Designing a minibinder against an AraC/XylS-type protein from Neptunomonas japonica

The starting design is a 70-residue minibinder that lays three strands and a helix against its target, an HTH araC/xylS-type domain-containing protein from Neptunomonas japonica. All structures and binding outcomes described here come from computation, and none was measured.

Target sequence: MDHPFVKGLPCFIHIKASETPQLAWLRSLVTVLANESRQPSPGSTVIVDRLTEVLFIQLMRTYMENSSNSEGYIIALADLQIGSALNLIHSETKAHWSVEQLGDAVSLSRTAFTEKLSRMVGMPPKTYLINWRMQKAKTQLEHTDTAMIDIAQGAGYSSEAAFSKAFKHYYDQPPGQVRRNSNPH

Starting binder: SRRRRRDEPGISLETRQDGDRLEFTLADYIPDDERGLRVRTISVSAPASRLARRLRAVADALRRRAGRLQ

Predicted structure:
């Protein structure tokens, strides 16, 4: 259900006209999408589906070209060693990756792995793991009724209390409040 | 406060995941002689798994290019 590329993206971006030489092209795609959505004709669903994908990919590329931190996701994913480590984290083949285990999986010492990932991604591997686990947990709180203990376990915590403390530290809100805000019933 | 960032000419993308789909709200802020900015908003969605596969394929292609330089 959760997808690592989508989880790593900001929930809001603004692409400034002054910084974007290709904005006219992007605006044309938005216009075509808007027209197809408001005045459907035969094949409109297929056209909207395809153009939505094109627009999304182009907006993400544009955003990432205008920010060194955003380029880190695409560039890091393209690296043989770091990209493989990120795929292991995102695939969740193992619930609790350690920095040492990730280094071993890509044939790097812990120190070499930490240095290379930090350079390419812009944060240390332990920080990246925590960020990813917290984002995943937040999505589960917002979009599922999964029990809190199960969310805590999936985030790598042995207790709900430890998870709640870490989550509040990271988001400035307890996990119960985040769930309530997303399900006001 | 949030109006300032959204009031500059350009395109805003707000994304949220709704189950298996990624929902987009796109706001196109266009210069307007009478109001300074005019906004056009659309909402579209796509399967999150499909979008992730597309982005992963691009990243994989870049990774393969890097590997050929070994």
């Amino acid at each position: 259900m959760d997808h690592p590329f989508v989880k790593g993206l900001p929930c809001f971006i603004h692409i400034k006209a002054s910084e974007t030489p290709q904005l006219a092209w992007l605006r044309s795609l938005v216009t075509v999408l808007a027209n197809e959505s408001r005045q459907p004709s035969p094949g409109s669903t297929v056209i909207v589906d395809r153009l939505t994908e094109v627009l999304f990919i182009q907006l993400m590329r544009t955003y990432m070209e205008n920010s060194s931190n955003s380029e880190g996701y695409i560039i890091a994913l393209a690296d043989l060693q770091i990209g493989s480590a990120l795929n292991l984290i995102h695939s969740e083949t193992k619930a609790h990756w350690s920095v040492e285990q990730l280094g071993d999986a890509v044939s790097l010492s812990r120190t070499a792995f930490t240095e290379k990932l930090s350079r390419m991604v812009g944060m240390p591997p332990k920080t990246y793991l925590i960020n990813w686990r917290m984002q995943k947990a937040k999505t589960q709180l917002e979009h599922t009724d999964t029990a809190m203990i199960d969310i805590a376990q999936g985030a790598g915590y042995s207790s709900e209390a430890a998870f709640s403390k870490a989550f509040k530290h990271y988001y400035d809100q307890p996990p119960g409040q985040v769930r309530r805000n997303s399900n006001p019933h | 406060s949030r109006r300032r960032r959204r009031d500059e000419p350009g395109i805003s993308l707000e994304t949220r995941q709704d189950g298996d789909r990624l929902e987009f709200t796109l706001a196109d802020y266009i210069p307007d002689d009478e109001r300074g900015l005019r906004v056009r908003t659309i909402s579209v969605s796509a399967p999150a798994s499909r979008l992730a596969r597309r982005l992963r394929a691009v990243a994989d292609a870049l990774r393969r290019r890097a590997g050929r330089l070994q």

The binder's first strand pairs through backbone hydrogen bonds with the target segment from Cys11 to Ala17. Its second and third strands cover helical target residues, including Val30, Leu55 and Phe56, while its helix runs from target Glu53 past Phe5 to Leu77. This design is the first lead, and each variant is built on and compared with the current lead.

1. The first variant combines F24L and R54D. Binder Phe24, on the second strand, packs against target Thr52 and Phe56; Arg54, in the helix, touches target Ile57 and forms a salt bridge with Glu53. Predicted affinity rises, and this becomes the current lead. Leu24 keeps the Phe56 contact, while Asp54 still touches Ile57 but puts a negative charge beside Glu53. A smaller side chain may fit better at 24, though the contacts do not explain the gain.

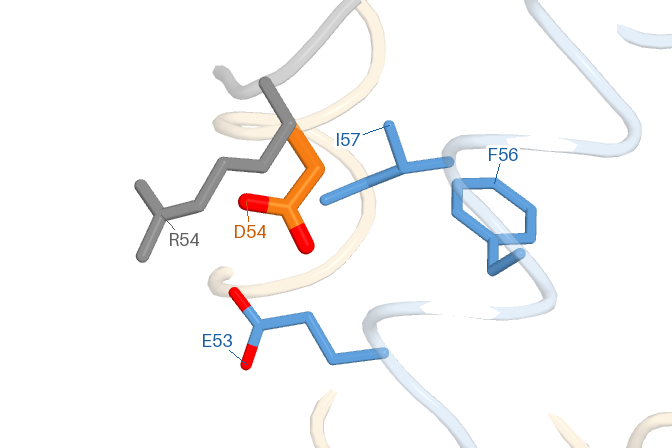
R54D near target Glu53, Phe56 and Ile57, with the old side chain gray, the new one orange and target residues blue. Here and below, any dashes link polar atoms that lie close in one sampled model; the text counts only contacts that most of the models share.

2. D28N alters a second-strand aspartate that forms a salt bridge with target Arg27, and D54E lengthens the acid beside target Glu53 and Ile57. The pair is predicted to destabilize the complex. Asn28 offers Arg27 only a neutral hydrogen bond, and Glu54 packs against the like-charged Glu53. Either could weaken the electrostatic match, and the lead stands.

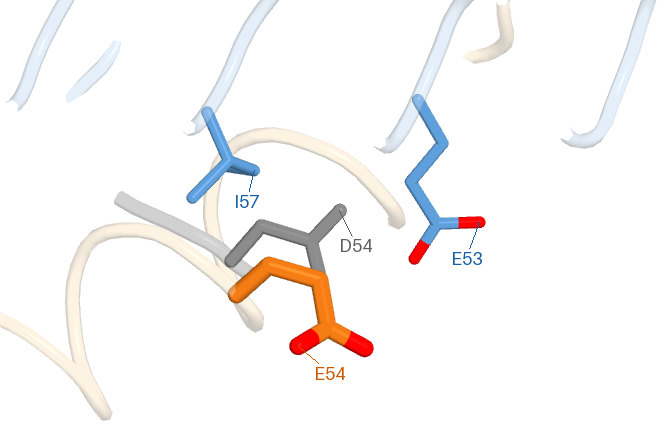
D54E beside target Glu53 and Ile57, with the old binder laid onto the new pose.

3. D28K reverses the charge facing target Arg27, while R40Y replaces a third-strand arginine that hydrogen-bonds to target Thr31. Predicted affinity falls sharply. Lys28 reaches Val30 and Thr31 but sets a positive charge against Arg27, and Tyr40 finds no stable partner. The lost salt bridge is a plausible cause, although position 40 may contribute.

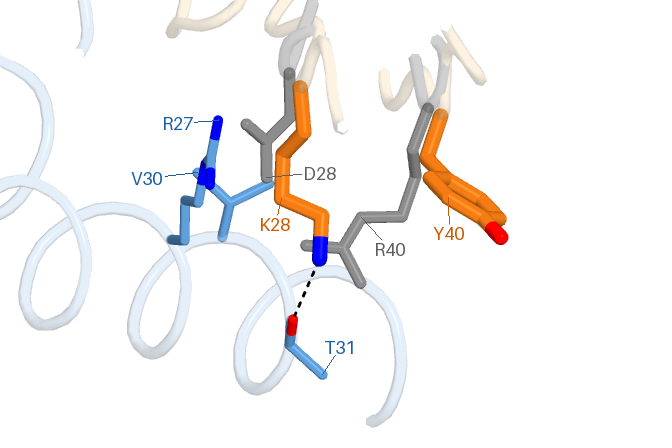
D28K and R40Y with target Arg27, Val30 and Thr31, the old binder overlaid on the new pose.

4. I42V shortens a third-strand residue resting on target Leu33 and Ala34, and S49D replaces a helix serine with no lasting target contact. Predicted affinity is essentially unchanged, so neither is kept. Val42 touches the same residues, and Asp49 meets target His3. Both changes seem tolerated, unless their effects cancel.

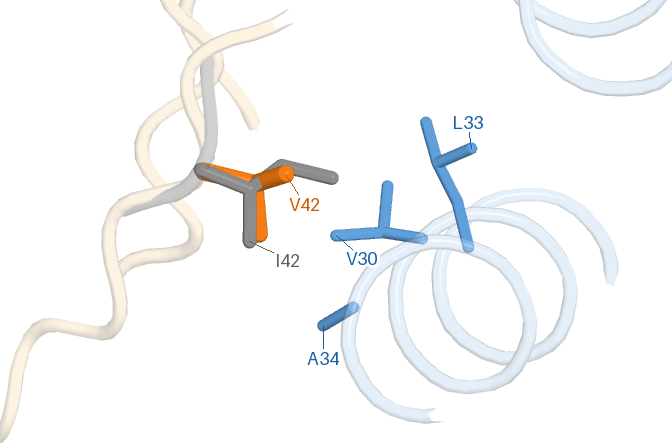
I42V near target Val30, Leu33 and Ala34, the old binder overlaid on the new pose.

5. L24W enlarges the binder residue lying on target Phe56, and R65Y replaces a helix arginine that grazes target Glu65. The variant is predicted to bind worse. Trp24 adds contact with Thr52, Tyr65 holds no steady contact, and binder Glu8 loses a backbone hydrogen bond to target His14. Together with the first variant, this suggests that position 24 suits leucine better than a ring, though neither comparison isolates it.

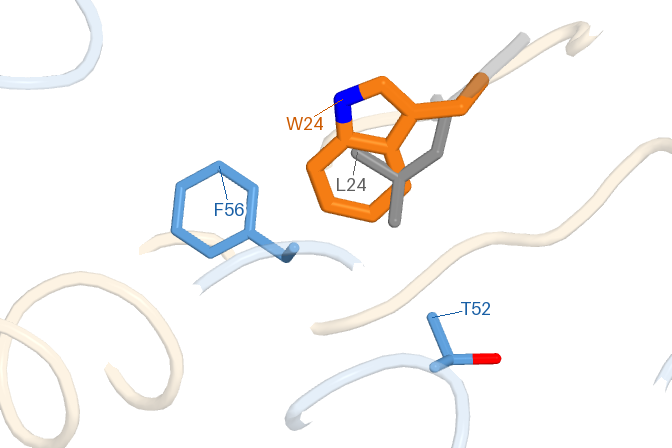
L24W against target Thr52 and Phe56, the old binder overlaid on the new pose.

6. Q17I changes a first-strand glutamine that only brushes target Met1, Asp2 and Val6. R56M changes a helix arginine packed on target Phe5. The pair is computed to be roughly neutral, and the lead is retained. Ile17 settles on Val6 and Lys7, and Met56 keeps the Phe5 contact, but binder Leu55 loses its own. Packing appears to be redistributed without net benefit.

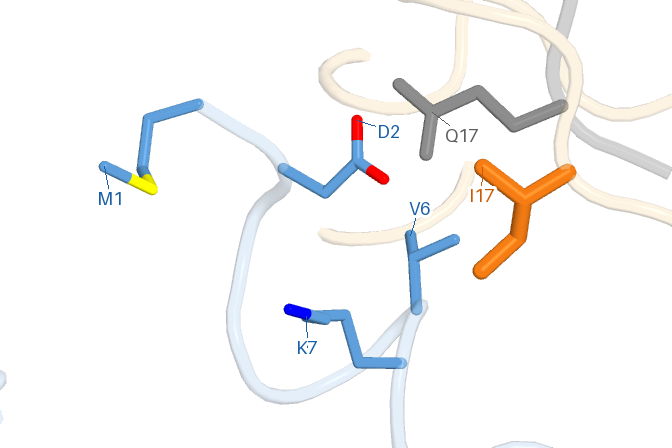
Q17I near target Met1, Asp2, Val6 and Lys7.

7. D28E lengthens the acid paired with target Arg27, and D54I removes the charge next to target Glu53 and Ile57. Predicted affinity is lower. Glu28 touches Arg27 without forming the salt bridge, so reach may matter as well as charge. Ile54 packs on Glu53 and Ile57, but binder Arg50 loses its salt bridge to target Asp49. Removing the apparent repulsion at 54 does not make up for these changes.

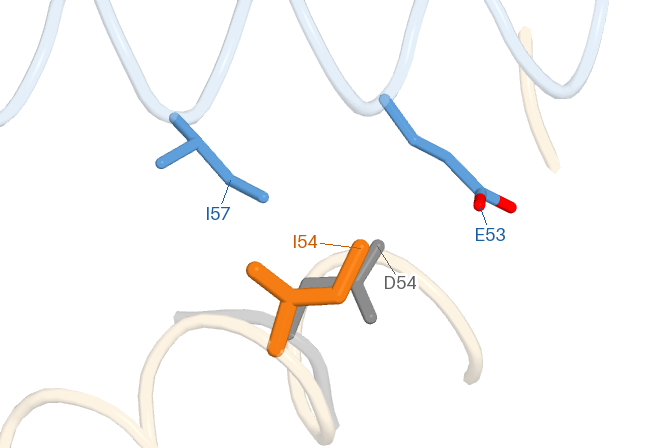
D54I beside target Glu53 and Ile57, the old binder overlaid on the new pose.

8. R50F, D54N and R65M all fall in the binder helix. Arg50 forms salt bridges with target Asp49 and Glu53, close to the target's own Arg50; Asp54 lies by target Glu53 and Ile57; and Arg65 skims target Glu65. The combination is computed to be strongly unfavorable. Phe50 packs on target Arg50 and Glu53, Asn54 hydrogen-bonds to Glu53, and Met65 touches Arg61. A nonpolar ring with no charge to offer may be a poor match for this highly charged patch.

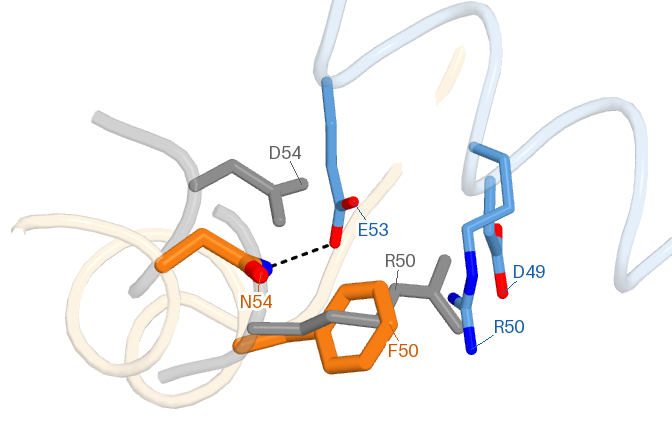
R50F and D54N with target Asp49, Arg50 and Glu53, the old binder overlaid on the new pose.

9. R6L, T15E and D28I alter, respectively, a loop residue on target Phe12, a first-strand residue backbone-bonded to target Cys11, and the partner of target Arg27. The variant is predicted to bind far worse, and it cannot be placed reliably on the target. Isoleucine cannot form a salt bridge with Arg27, but without a trustworthy structure the cause remains open.

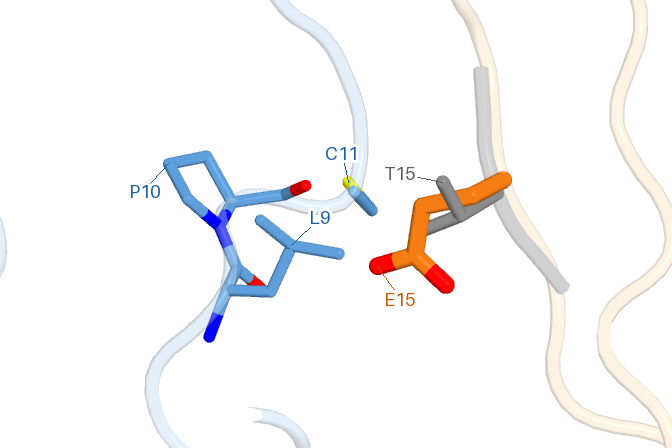
T15E near target Leu9, Pro10 and Cys11, with the variant laid onto the earlier design's pose.

10. E14P, L26N and R40M change one residue in each strand. Binder Glu14 packs on target Phe12, Leu26 on target Leu55, and Arg40 hydrogen-bonds to target Thr31. Predicted affinity falls steeply, and no dependable binding arrangement emerges. Proline might distort the middle of the pairing strand, and asparagine would put a polar group on a hydrophobic surface; both explanations are tentative.

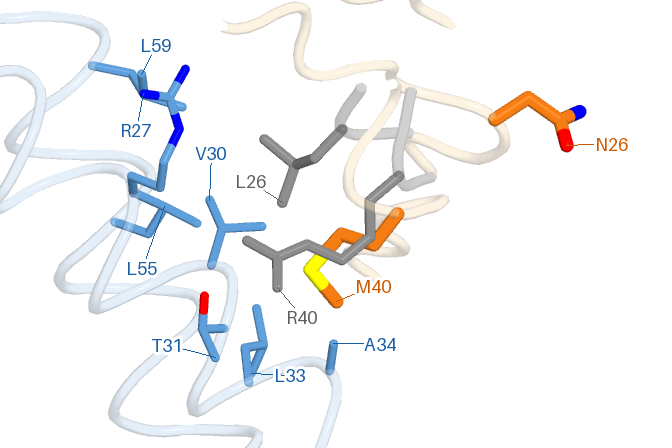
R40M and L26N near target Val30, Thr31, Leu55 and Leu59, with the variant laid onto the earlier design's pose.

11. This variant combines T15P, S49D and L62F. Binder Thr15 pairs with the backbone of target Cys11, Ser49 has no steady partner, and Leu62, in the helix, touches target Met64. The substitutions are predicted to stabilize the complex, and all three enter the current lead. Pro15 trades the backbone bond for packing on Leu9 and Cys11, Asp49 lightly touches Met1 and His3, and Phe62 spreads across Arg61, Met64, Glu65 and Ala78. Since S49D appeared in the neutral fourth variant, the new packing at 15 or 62 is the likelier source of the gain.

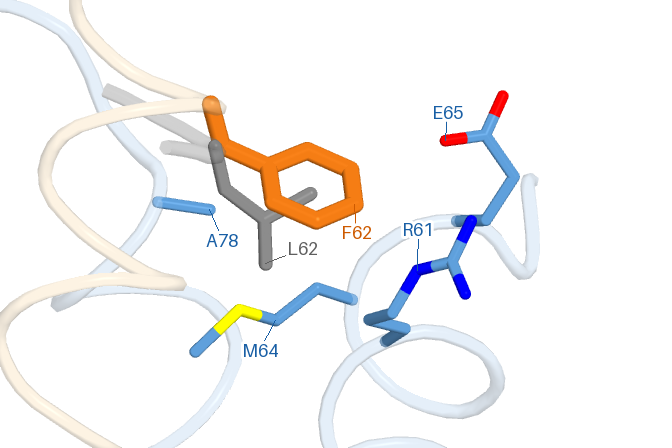
L62F among target Arg61, Met64, Glu65 and Ala78.

12. R40W replaces the binder arginine bonded to target Thr31. R50D reverses the charge of a binder residue that pairs with target Glu53 but also sits near target Arg50. Predicted affinity is higher, and the pair is carried into the current lead. Trp40 packs on Val30, a contact that tyrosine did not make. Asp50 forms a salt bridge with target Arg50, something the earlier phenylalanine could not do, while accepting a like charge at Glu53. Either new interaction could account for the improvement.

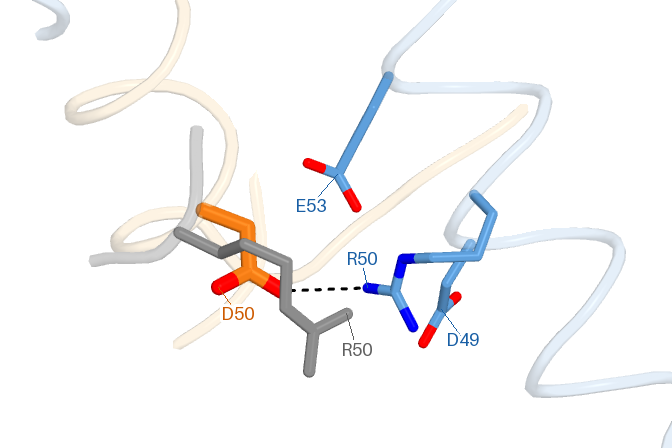
R50D facing target Asp49, Arg50 and Glu53.

13. A46Y enlarges a third-strand alanine on target Thr52, F62K replaces the ring spanning target Arg61, Met64, Glu65 and Ala78, and G67L adds a side chain to a helix position barely reaching target Leu80. Together they are predicted to destabilize the complex severely. Tyr46 contacts target Asp49, Thr52 and Glu53, and Leu67 packs on Leu80, but Lys62 retains only Met64 and Ala78. Binder Leu24 also leaves target Phe56. Tyrosine may wedge the surfaces apart, while lysine covers less than the ring did.

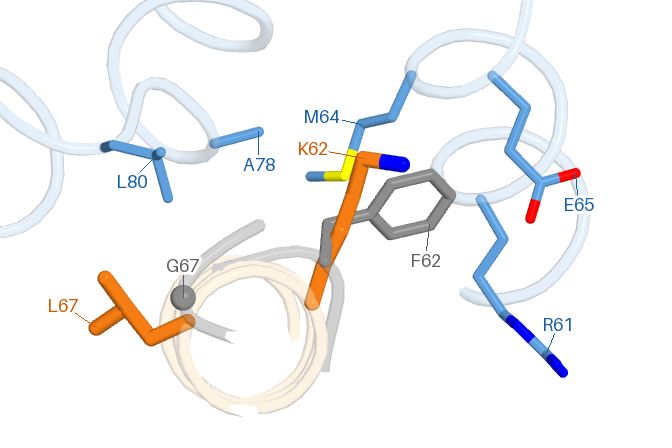
F62K and G67L with target Arg61, Met64, Glu65, Ala78 and Leu80.

14. The next substitutions are S12E, D49P and L55G. Binder Ser12 rests on target Phe12, Asp49 hydrogen-bonds to target His3, and Leu55 sits among target Phe5, Leu9, Phe56, Met60 and Leu77. Predicted affinity is much lower. Glu12 touches Phe12 and His14, Pro49 loses His3, and Gly55 scarcely reaches Phe5 and Phe56. Emptying this hydrophobic pocket is probably the main cost, and glycine may also loosen the helix.

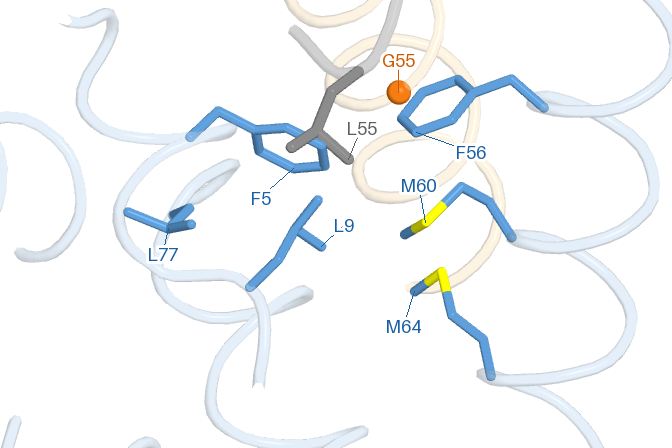
L55G amid target Phe5, Leu9, Phe56, Met60, Met64 and Leu77.

15. L22M changes a second-strand leucine on target Val6, and S45E changes a third-strand serine that grazes target Val48, Asp49 and Thr52. The variant is predicted to bind much worse, with no credible docked structure. A larger, acidic residue near target Asp49 could cause crowding or repulsion, but there are no reliable contacts to confirm this.

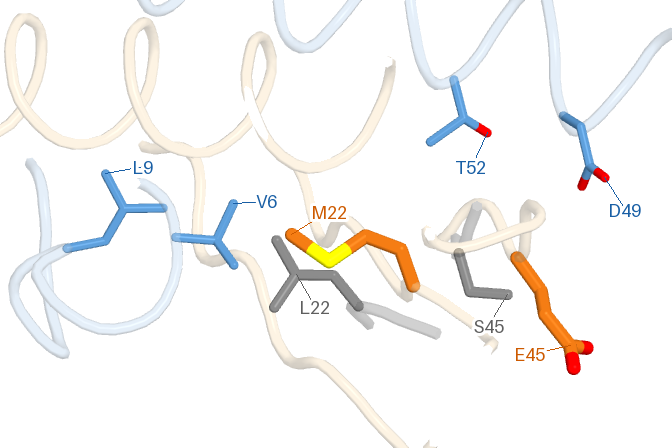
S45E and L22M near target Val6, Leu9, Asp49 and Thr52, with the variant laid onto the earlier design's pose.

The best design overall is variant 12, which carries T15P, F24L, R40W, S49D, R50D, R54D and L62F. Its interface is modelled with confidence, and it is predicted to bind far better than the starting design.

Final binder: SRRRRRDEPGISLEPRQDGDRLELTLADYIPDDERGLRVWTISVSAPADDLARDLRAVADAFRRRAGRLQ

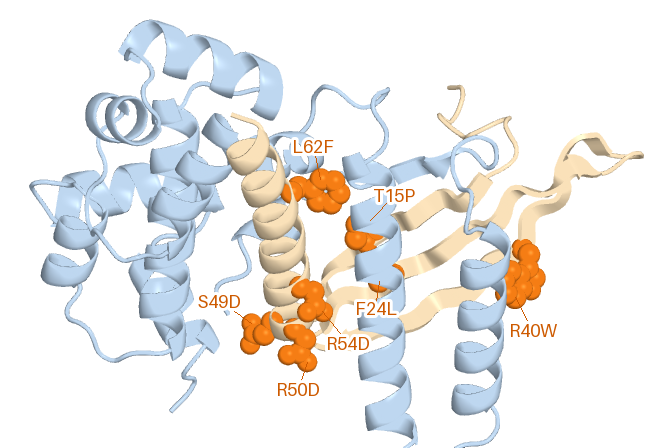
The final complex, with the target pale blue, the binder pale orange and side chains that differ from the start shown as orange spheres.

For this target, the predictions favor intact strand pairing through binder Pro9, Ile11 and Leu13, with proline accepted at position 15, where the pairing ends. They favor hydrophobic side chains of fitting size: Leu55 in the pocket around target Phe5 and Phe56, Leu24 and Leu26 on target Phe56 and Leu55, Trp40 on target Val30, and Phe62 over target Met64 and Ala78. They also favor aspartate at 28, facing target Arg27, and at 50, facing target Arg50. Aspartate is preferred at 54 too, for reasons the contacts leave unclear.

The predictions argue against replacing binder Asp28, stripping the side chain from 55, placing proline at 14 or a polar residue at 26, and adding bulk at 24, 45 or 46. Because every variant combines substitutions, each of these preferences is an inference from grouped changes.